# Fitting a minibinder to a Fido domain-containing protein

The binder covers a mostly helical surface of its target, a Fido domain-containing protein. Hydrophobic side chains line this surface, with charged and polar groups around them. The binder, an 80-residue miniprotein, meets it with its second and third helices.

Target sequence: MYKINYFSAEEAILLHDIEVIEKIGGLHGVKDKGRVFSVFEHLQNDDYYPDFETKLTVLVFNTVQFHMFNDGNKRSSIVFGIKFLTINHLDYLIPFFIETMENIVLWVAMGLIDFNFLKEIISSILYYEELTEKVKEKLVQIALAEENNK

Starting binder: MEELFEALSKLSKKELREAYDQYQVVNFGLMAAVLEMISSDDPEEKKAGRNILELFKEVSLAFKRAATLQDEEEERRRRR

Here is the predicted structure of the unmutated complex.
């Protein structure tokens, strides 16, 4: 049976520091260390998060929405996704994940994409390597709503 | 990448796992750096980043094919 492999909250904090430093942007460190540890502990609970796509969704969504770091939460959510895909032997999905999620995490941060819709997007990546027509239609509606709220 | 798949197919299960572990370290480091390239406003840098992503997709698939082949051969031996 296939097992899901995890990386630690300590490793996540280190990855954030390295990626922030290399980009010359933002303040180092965590805003809420307990929140980072809670997210990584909860991620492993199969009763709430029974499958890989749900766990990947939680990792990305919570990194962005809970403001776990002083800066770089959107970028860290993508880096953590890359790490999670890598250690679970899904390296071949990383190209589409990067290109798709670069644009999506901003809308998650703005509250325009909720957890359930992010899960639909991530499922499209994992199972089809493309966005489904349903996902594309929803994204158009969000883009139109964003334009109208300016 | 048929050449890489063929070379990987000749490795023992232990050797393939060890090679893949080393590849994972390189892959993660480069993919994190390529995220910067994909995020760039410069079209040539974006294109270079996408080319690197495509190369690593092919390498990742070669490892996956080799591992799958080994699993299938083991399963056939066990059923005999």
């Amino acid at each position: 049976m296939y097992k899901i492999n995890y990386f630690s909250a300590e490793e996540a904090i280190l990855l954030h520091d390295i990626e922030v430093i290399e980009k010359i942007g933002g303040l180092h460190g965590v805003k809420d260390k307990g929140r980072v540890f809670s997210v990584f502990e909860h991620l492993q609970n199969d009763d709430y998060y029974p499958d890989f796509e749900t766990k990947l969704t939680v990792l990305v969504f919570n990194t962005v929405q809970f403001h776990m770091f002083n800066d770089g939460n959107k970028r860290s959510s993508i880096v953590f996704g890359i790490k999670f895909l890598t250690i679970n032997h899904l390296d071949y999905l990383i190209p589409f994940f990067i290109e798709t999620m670069e644009n999506i995490v901003l809308w998650v941060a703005m509250g325009l994409i909720d957890f359930n819709f992010l899960k639909e997007i991530i499922s499209s990546i994992l199972y089809y390597e493309e966005l489904t027509e349903k996902v594309k239609e929803k994204l158009v509606q969000i883009a139109l709503a964003e334009e109208n709220n300016k | 990448m048929e050449e890489l798949f063929e070379a990987l197919s000749k490795l023992s299960k232990k050797e393939l796992r060890e090679a893949y572990d080393q590849y994972q370290v390189v892959n993660f480091g480069l993919m994190a750096a390529v995220l910067e390239m994909i995020s760039s406003d410069d079209p040539e840098e974006k294109k270079a980043g996408r080319n690197i992503l495509e190369l690593f997709k092919e390498v990742s698939l070669a490892f996956k094919r080799a591992a799958t082949l080994q699993d299938e051969e083991e399963e056939r031996r066990r059923r005999r």

All structures and changes in binding here come from computation, not experiment. Each trial edits the best design so far and is compared with it. Edited residues always belong to the binder, and the residues they touch belong to the target.

## The edges near the target's D91, Y92 and E102

Trial 1. S60, on helix 3, rests against the target's D91 and Y92. What does S60A do?

Prediction: The edit is deleterious. Alanine keeps the Y92 contact but loses D91, suggesting that the hydroxyl helps in this setting. The starting design stays in place.

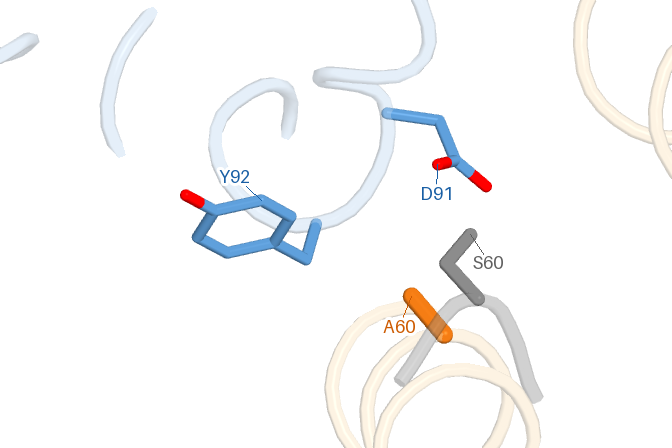
S60A beside the target's D91 and Y92, with the old side chain gray, the new one orange and target residues blue. Each close-up shows one of several predicted models, with close polar atoms joined by dashes; the text goes by what most predictions agree on, which may be fewer bonds.

Trial 2. Y20 packs against and hydrogen-bonds to the target's H89 and D91, while I38 only grazes I98 and E102. How do Y20Q and I38R fare together?

Prediction: The variant binds more weakly. R38 forms a salt bridge with E102, but Q20 hardly reaches D91, and the binder's S39 and K57 lose their bonds to E102 and E129. These losses may outweigh the new charge pair.

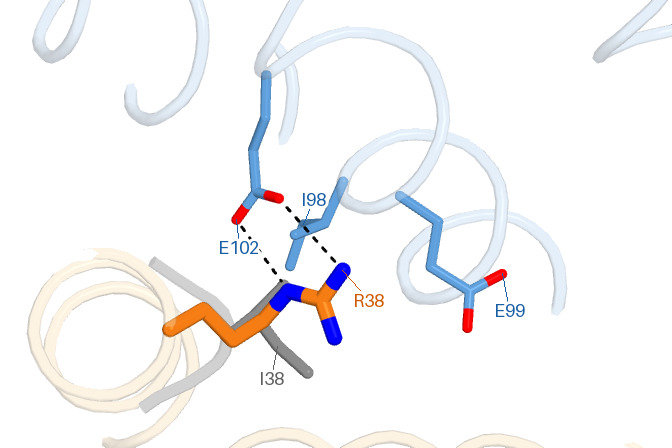
I38R with the target's I98, E99 and E102.

Trial 3. K64 lies against the target's Y92. What follows from K64S?

Prediction: Affinity is lower. Serine makes no lasting target contact, probably because it is too short to reach the ring.

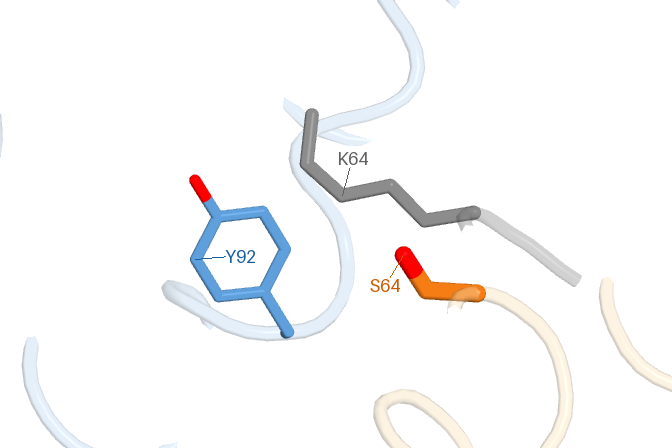
K64S with the target's Y92.

## Helix 2 and the far end of helix 3

Trial 4. L35 packs against the target's R75 and I78, and E36 touches K23 and pairs with R75. What about L35E with E36S?

Prediction: Binding is much less likely, and the model cannot place the binder reliably. The pair puts a charge at a hydrophobic contact and removes a salt-bridging group; either could be responsible.

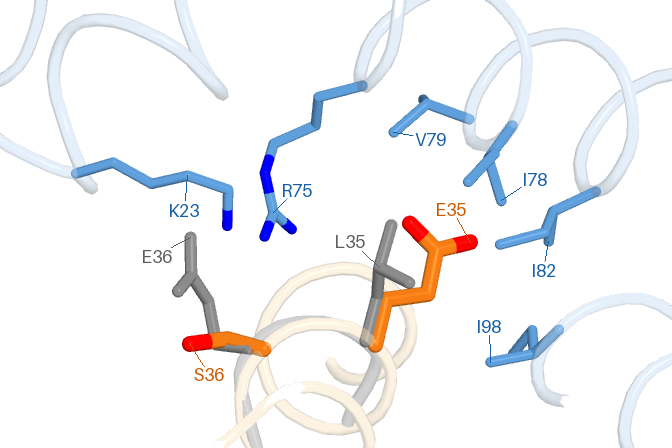
L35E and E36S, overlaid on the earlier design's pose, with the target's K23, R75, I78, V79, I82 and I98.

Trial 5. Q24 touches the target's T86 and hydrogen-bonds to its backbone. How does Q24D compare?

Prediction: It is deleterious, and the binding position becomes uncertain. Aspartate may be unwelcome so close to the target's negatively charged D91.

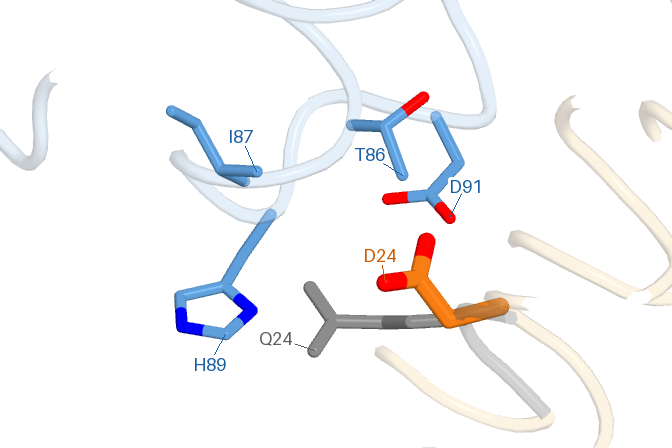
Q24D with the target's T86, I87, H89 and D91.

Trial 6. Back at the lysine lying against the target's Y92, what does K64E do?

Prediction: Affinity is far lower, with no dependable pose. Since serine cost less, the negative charge probably adds a penalty of its own near the target's acidic D91 and E129.

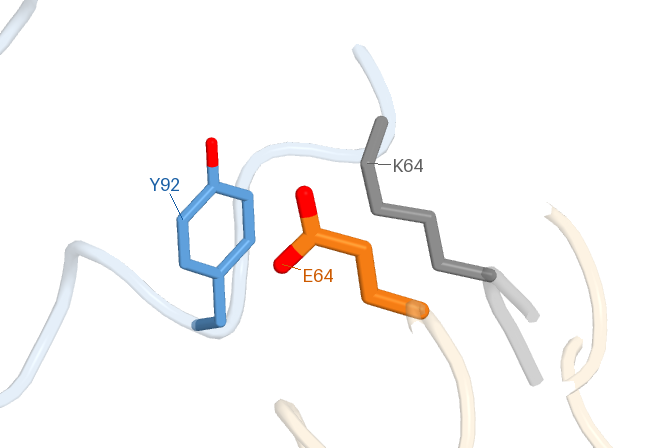
K64E with the target's Y92.

Trial 7. Q24 bonds to the target's T86, K46 brushes E102, K57 forms a salt bridge with E129, and S60 touches D91 and Y92. What happens with Q24Y, K46H, K57W and S60E?

Prediction: The combination is strongly deleterious and leaves the pose unsettled. Added bulk or an acid beside D91 could explain this, but no single edit can be blamed.

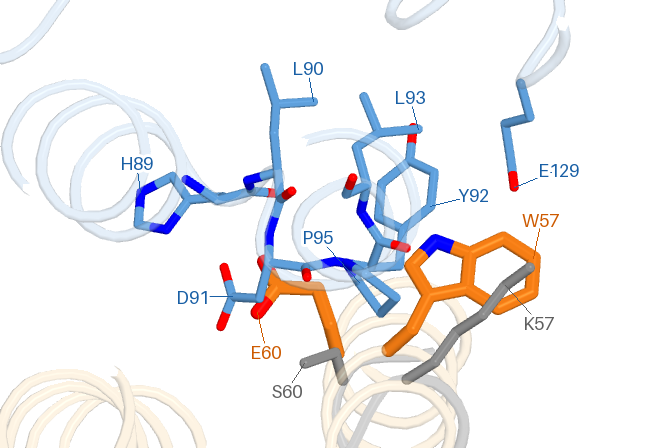
K57W and S60E, overlaid on the earlier design's pose, with the target's H89 to L93, P95 and E129.

Trial 8. F28 nestles among the target's L15, V79, I82 and K83. E36 pairs with R75, S39 bonds to E102, and L61 touches Y92. How do F28A, E36F, S39M and L61P fare?

Prediction: The variant is less likely to bind, and its placement is doubtful. Possible causes include the missing ring, lost polar bonds and a proline disrupting helix 3.

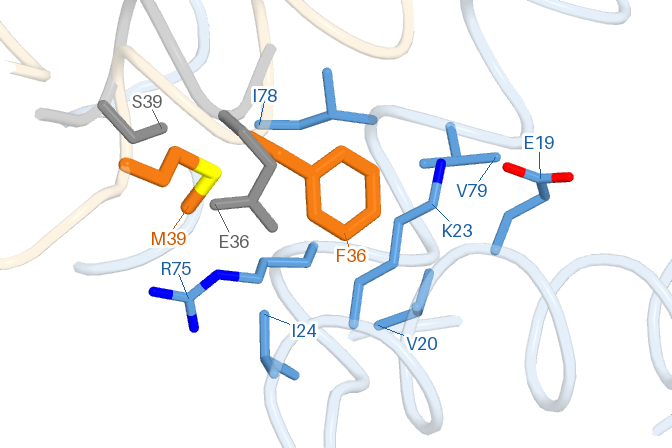
E36F and S39M with the target's E19, V20, K23, I24, R75, I78 and V79.

## Helix 3 across the target's P95, E99 and E129

Trial 9. R50 makes only glancing contact with the target's E99. What is the effect of R50L?

Prediction: Binding is weaker, with no trustworthy pose. So light a contact explains little, though arginine may attract this acidic patch from a distance.

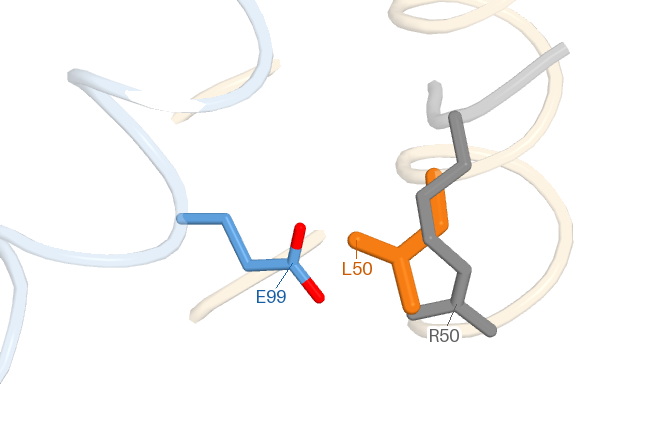
R50L with the target's E99.

Trial 10. K57 forms a salt bridge with the target's E129. What does K57F bring?

Prediction: Binding is much less likely, and no clear pose emerges. Phenylalanine offers the glutamate no polar partner, which is a plausible cause.

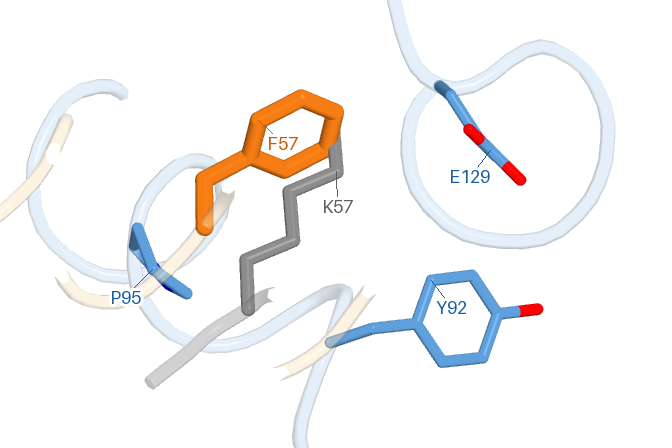
K57F with the target's Y92, P95 and E129.

Trial 11. L53 sits on the target's P95 and I98. How does L53F do?

Prediction: Affinity falls sharply, and the model finds no convincing arrangement. A rigid ring may fit this spot less well than branched leucine.

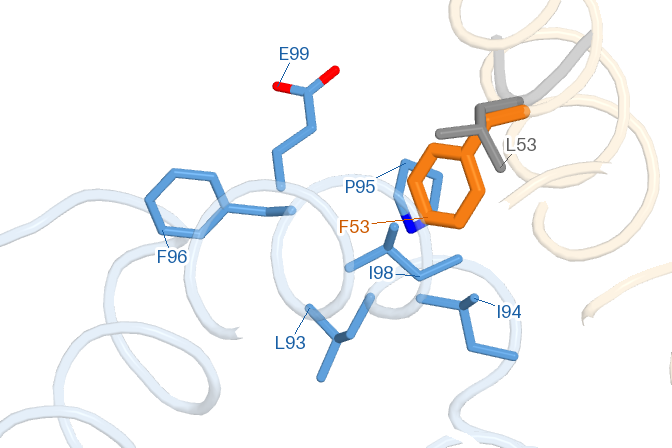
L53F, overlaid on the earlier design's pose, with the target's L93 to F96, I98 and E99.

Trial 12. Returning to the lysine paired with the target's E129, what does K57Y do?

Prediction: The edit is beneficial and is carried forward. Y57 packs against Y92 and hydrogen-bonds to E129. Tyrosine differs from phenylalanine only by its hydroxyl, so that bond probably makes the ring worthwhile.

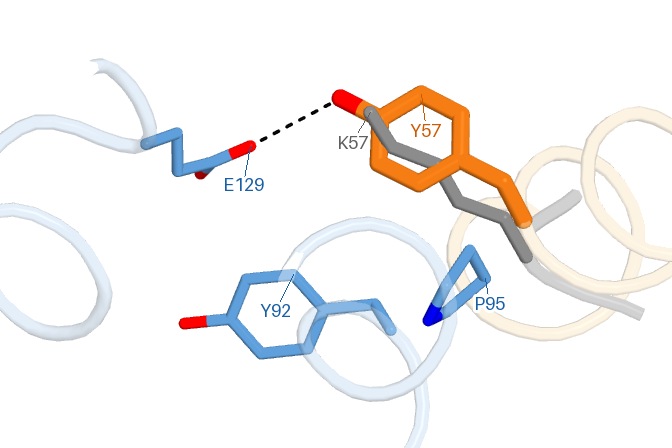
K57Y with the target's Y92, P95 and E129.

## The polar rim at the target's D91, E19 and K23

Trial 13. Y20 bonds to the target's H89 and D91, Y23 grazes D91, A32 touches E19, and E74 has no lasting target contact. What comes of Y20H, Y23F, A32T and E74D?

Prediction: The variant binds more tightly and becomes the best design so far. H20 keeps a hydrogen bond to D91, while T32 bonds to E19 and packs against V79. F23 still only grazes D91, D74 stays clear, and L61 loses its packing on Y92. Threonine suits its mixed polar and hydrophobic surroundings, but the credit belongs to the whole set.

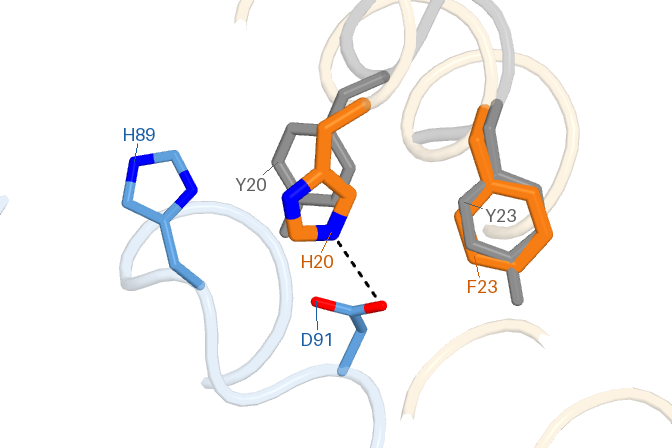
Y20H and Y23F with the target's H89 and D91.

Trial 14. S60 now hydrogen-bonds to the target's D91 as well as touching Y92. How does S60Y fare?

Prediction: It is strongly deleterious, leaving the pose in doubt. There is probably too little room here for a ring.

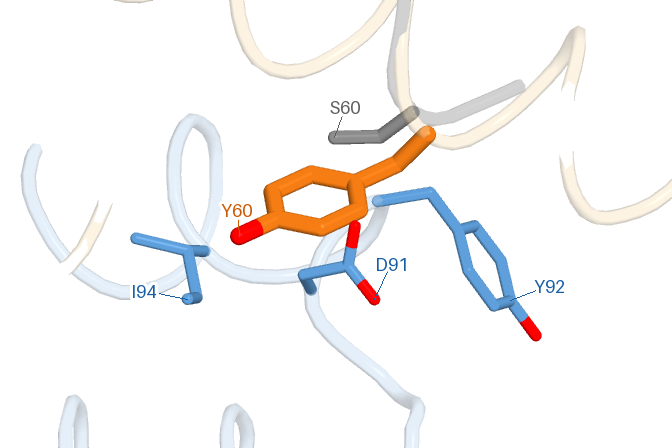
S60Y, overlaid on the earlier design's pose, with the target's D91, Y92 and I94.

Trial 15. A33 sits just within reach of the target's K23. What does A33D change?

Prediction: Affinity is higher, and the edit is kept. D33 forms a salt bridge with K23, which also gains a hydrogen bond to the backbone of the binder's G29. The acid likely helps hold this lysine against helix 2.

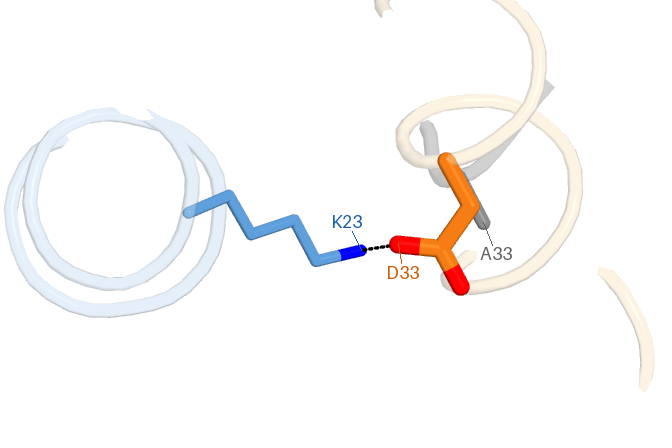
A33D with the target's K23.

## The stretch from the target's T86 to E99

Trial 16. M31 packs against the target's I94 and I98, and L53 against P95, I98 and E99. Y57 touches Y92 and P95 and bonds to E129, while L61 skims Y92. What do M31L, L53M, Y57V and L61F do?

Prediction: The variant binds far more weakly. L31 keeps its partners, M53 loses E99, V57 retains only P95, and F61 makes no lasting contact. Removing the tyrosine is a likely contributor, though this trial does not isolate it.

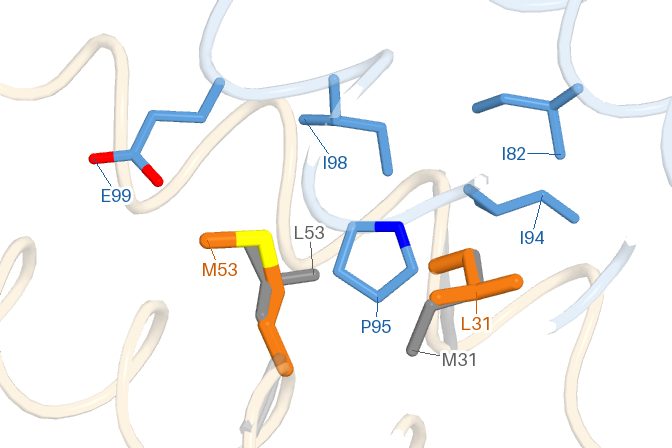
L53M and M31L with the target's I82, I94, P95, I98 and E99.

Trial 17. With its neighbors changed, L53 now touches the target's P95, I98 and E99. How does L53F fare in this setting?

Prediction: It is again strongly deleterious. F53 reaches the same residues, but the binder's Y57, I38 and E36 lose packing on P95, E102 and I24, respectively. The ring may nudge the surrounding interface out of place.

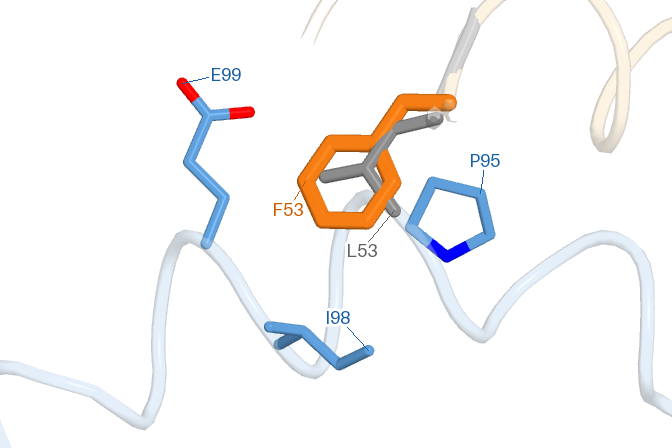
L53F with the target's P95, I98 and E99.

Trial 18. L61 only skims the target's Y92. What is the result of L61H?

Prediction: Affinity is much lower. H61 packs against Y92 and hydrogen-bonds to its backbone and to E129, while Y57 loses both partners. Histidine appears to displace a more valuable interaction, so new bonds need not be a net gain.

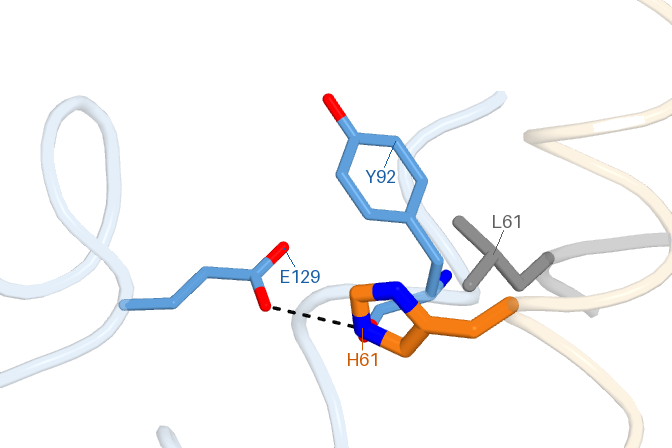
L61H with the target's Y92 and E129.

Trial 19. Q24 touches and hydrogen-bonds to the target's T86 and D91. S60 bonds to D91 and packs against it and Y92. What happens with Q24G and S60A?

Prediction: The pair is beneficial and is retained. G24 hardly touches the target, while A60 packs against D91 and Y92. The binder's H20 and D21 gain contacts with H89, and F23 settles against D91. Smaller side chains may let this loop sit closer. S60A alone was predicted to be deleterious earlier, so its effect may depend on Q24G or the intervening edits.

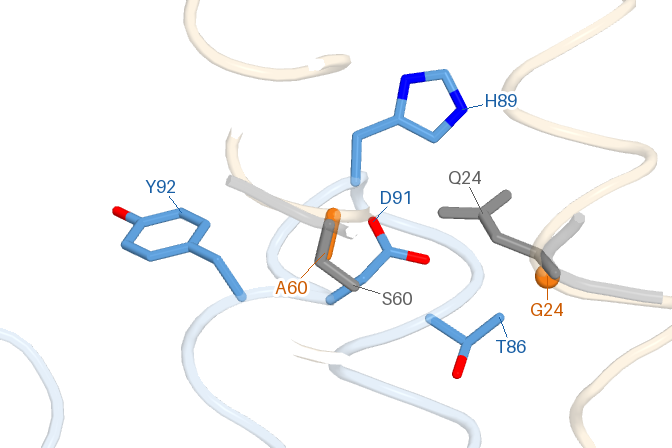
S60A and Q24G with the target's T86, H89, D91 and Y92.

## The whole interface

The best design overall carries Y20H, Y23F, Q24G, A32T, A33D, K57Y, S60A and E74D. It is predicted to bind much more tightly than the starting design, with a confidently modelled interface.

Final binder: MEELFEALSKLSKKELREAHDQFGVVNFGLMTDVLEMISSDDPEEKKAGRNILELFYEVALAFKRAATLQDEEDERRRRR

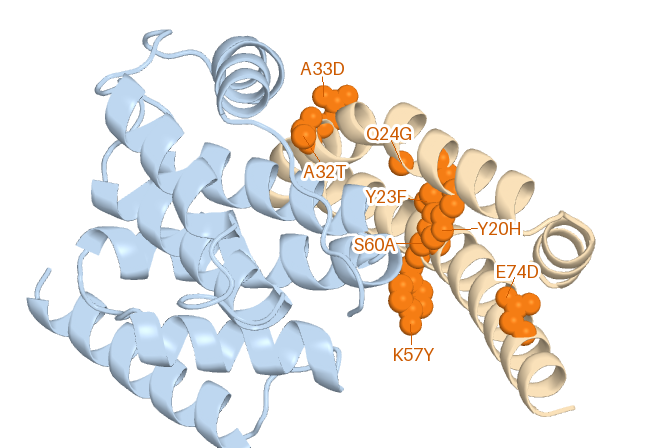
The final complex, with the target pale blue, the binder pale orange and side chains that differ from the start shown as orange spheres.

The predictions favor a hydrophobic center made of the binder's F28, M31, L35, L53 and F56, covering the target's V79, I78, I82, I94, P95 and I98. Among these, only position 53 was tested alone, and it prefers leucine to phenylalanine.

Around that center, they favor matched polar partners: a hydroxyl-bearing ring at 57 for the target's Y92 and E129, an acid at 33 for K23, arginine at 50 for E99, and lysine at 64 against Y92. The final model also pairs the binder's E36 with R75, S39 with E102, T32 with E19 and K23, and H20 with D91, although none was tested alone. Small residues at 24 and 60 work as a pair.

The predictions disfavor acids at 24 and 64, rings at 53 and 60, a ring at 57 that cannot bond to the target's E129, and a side chain at 61 that competes with Y57 for its partners.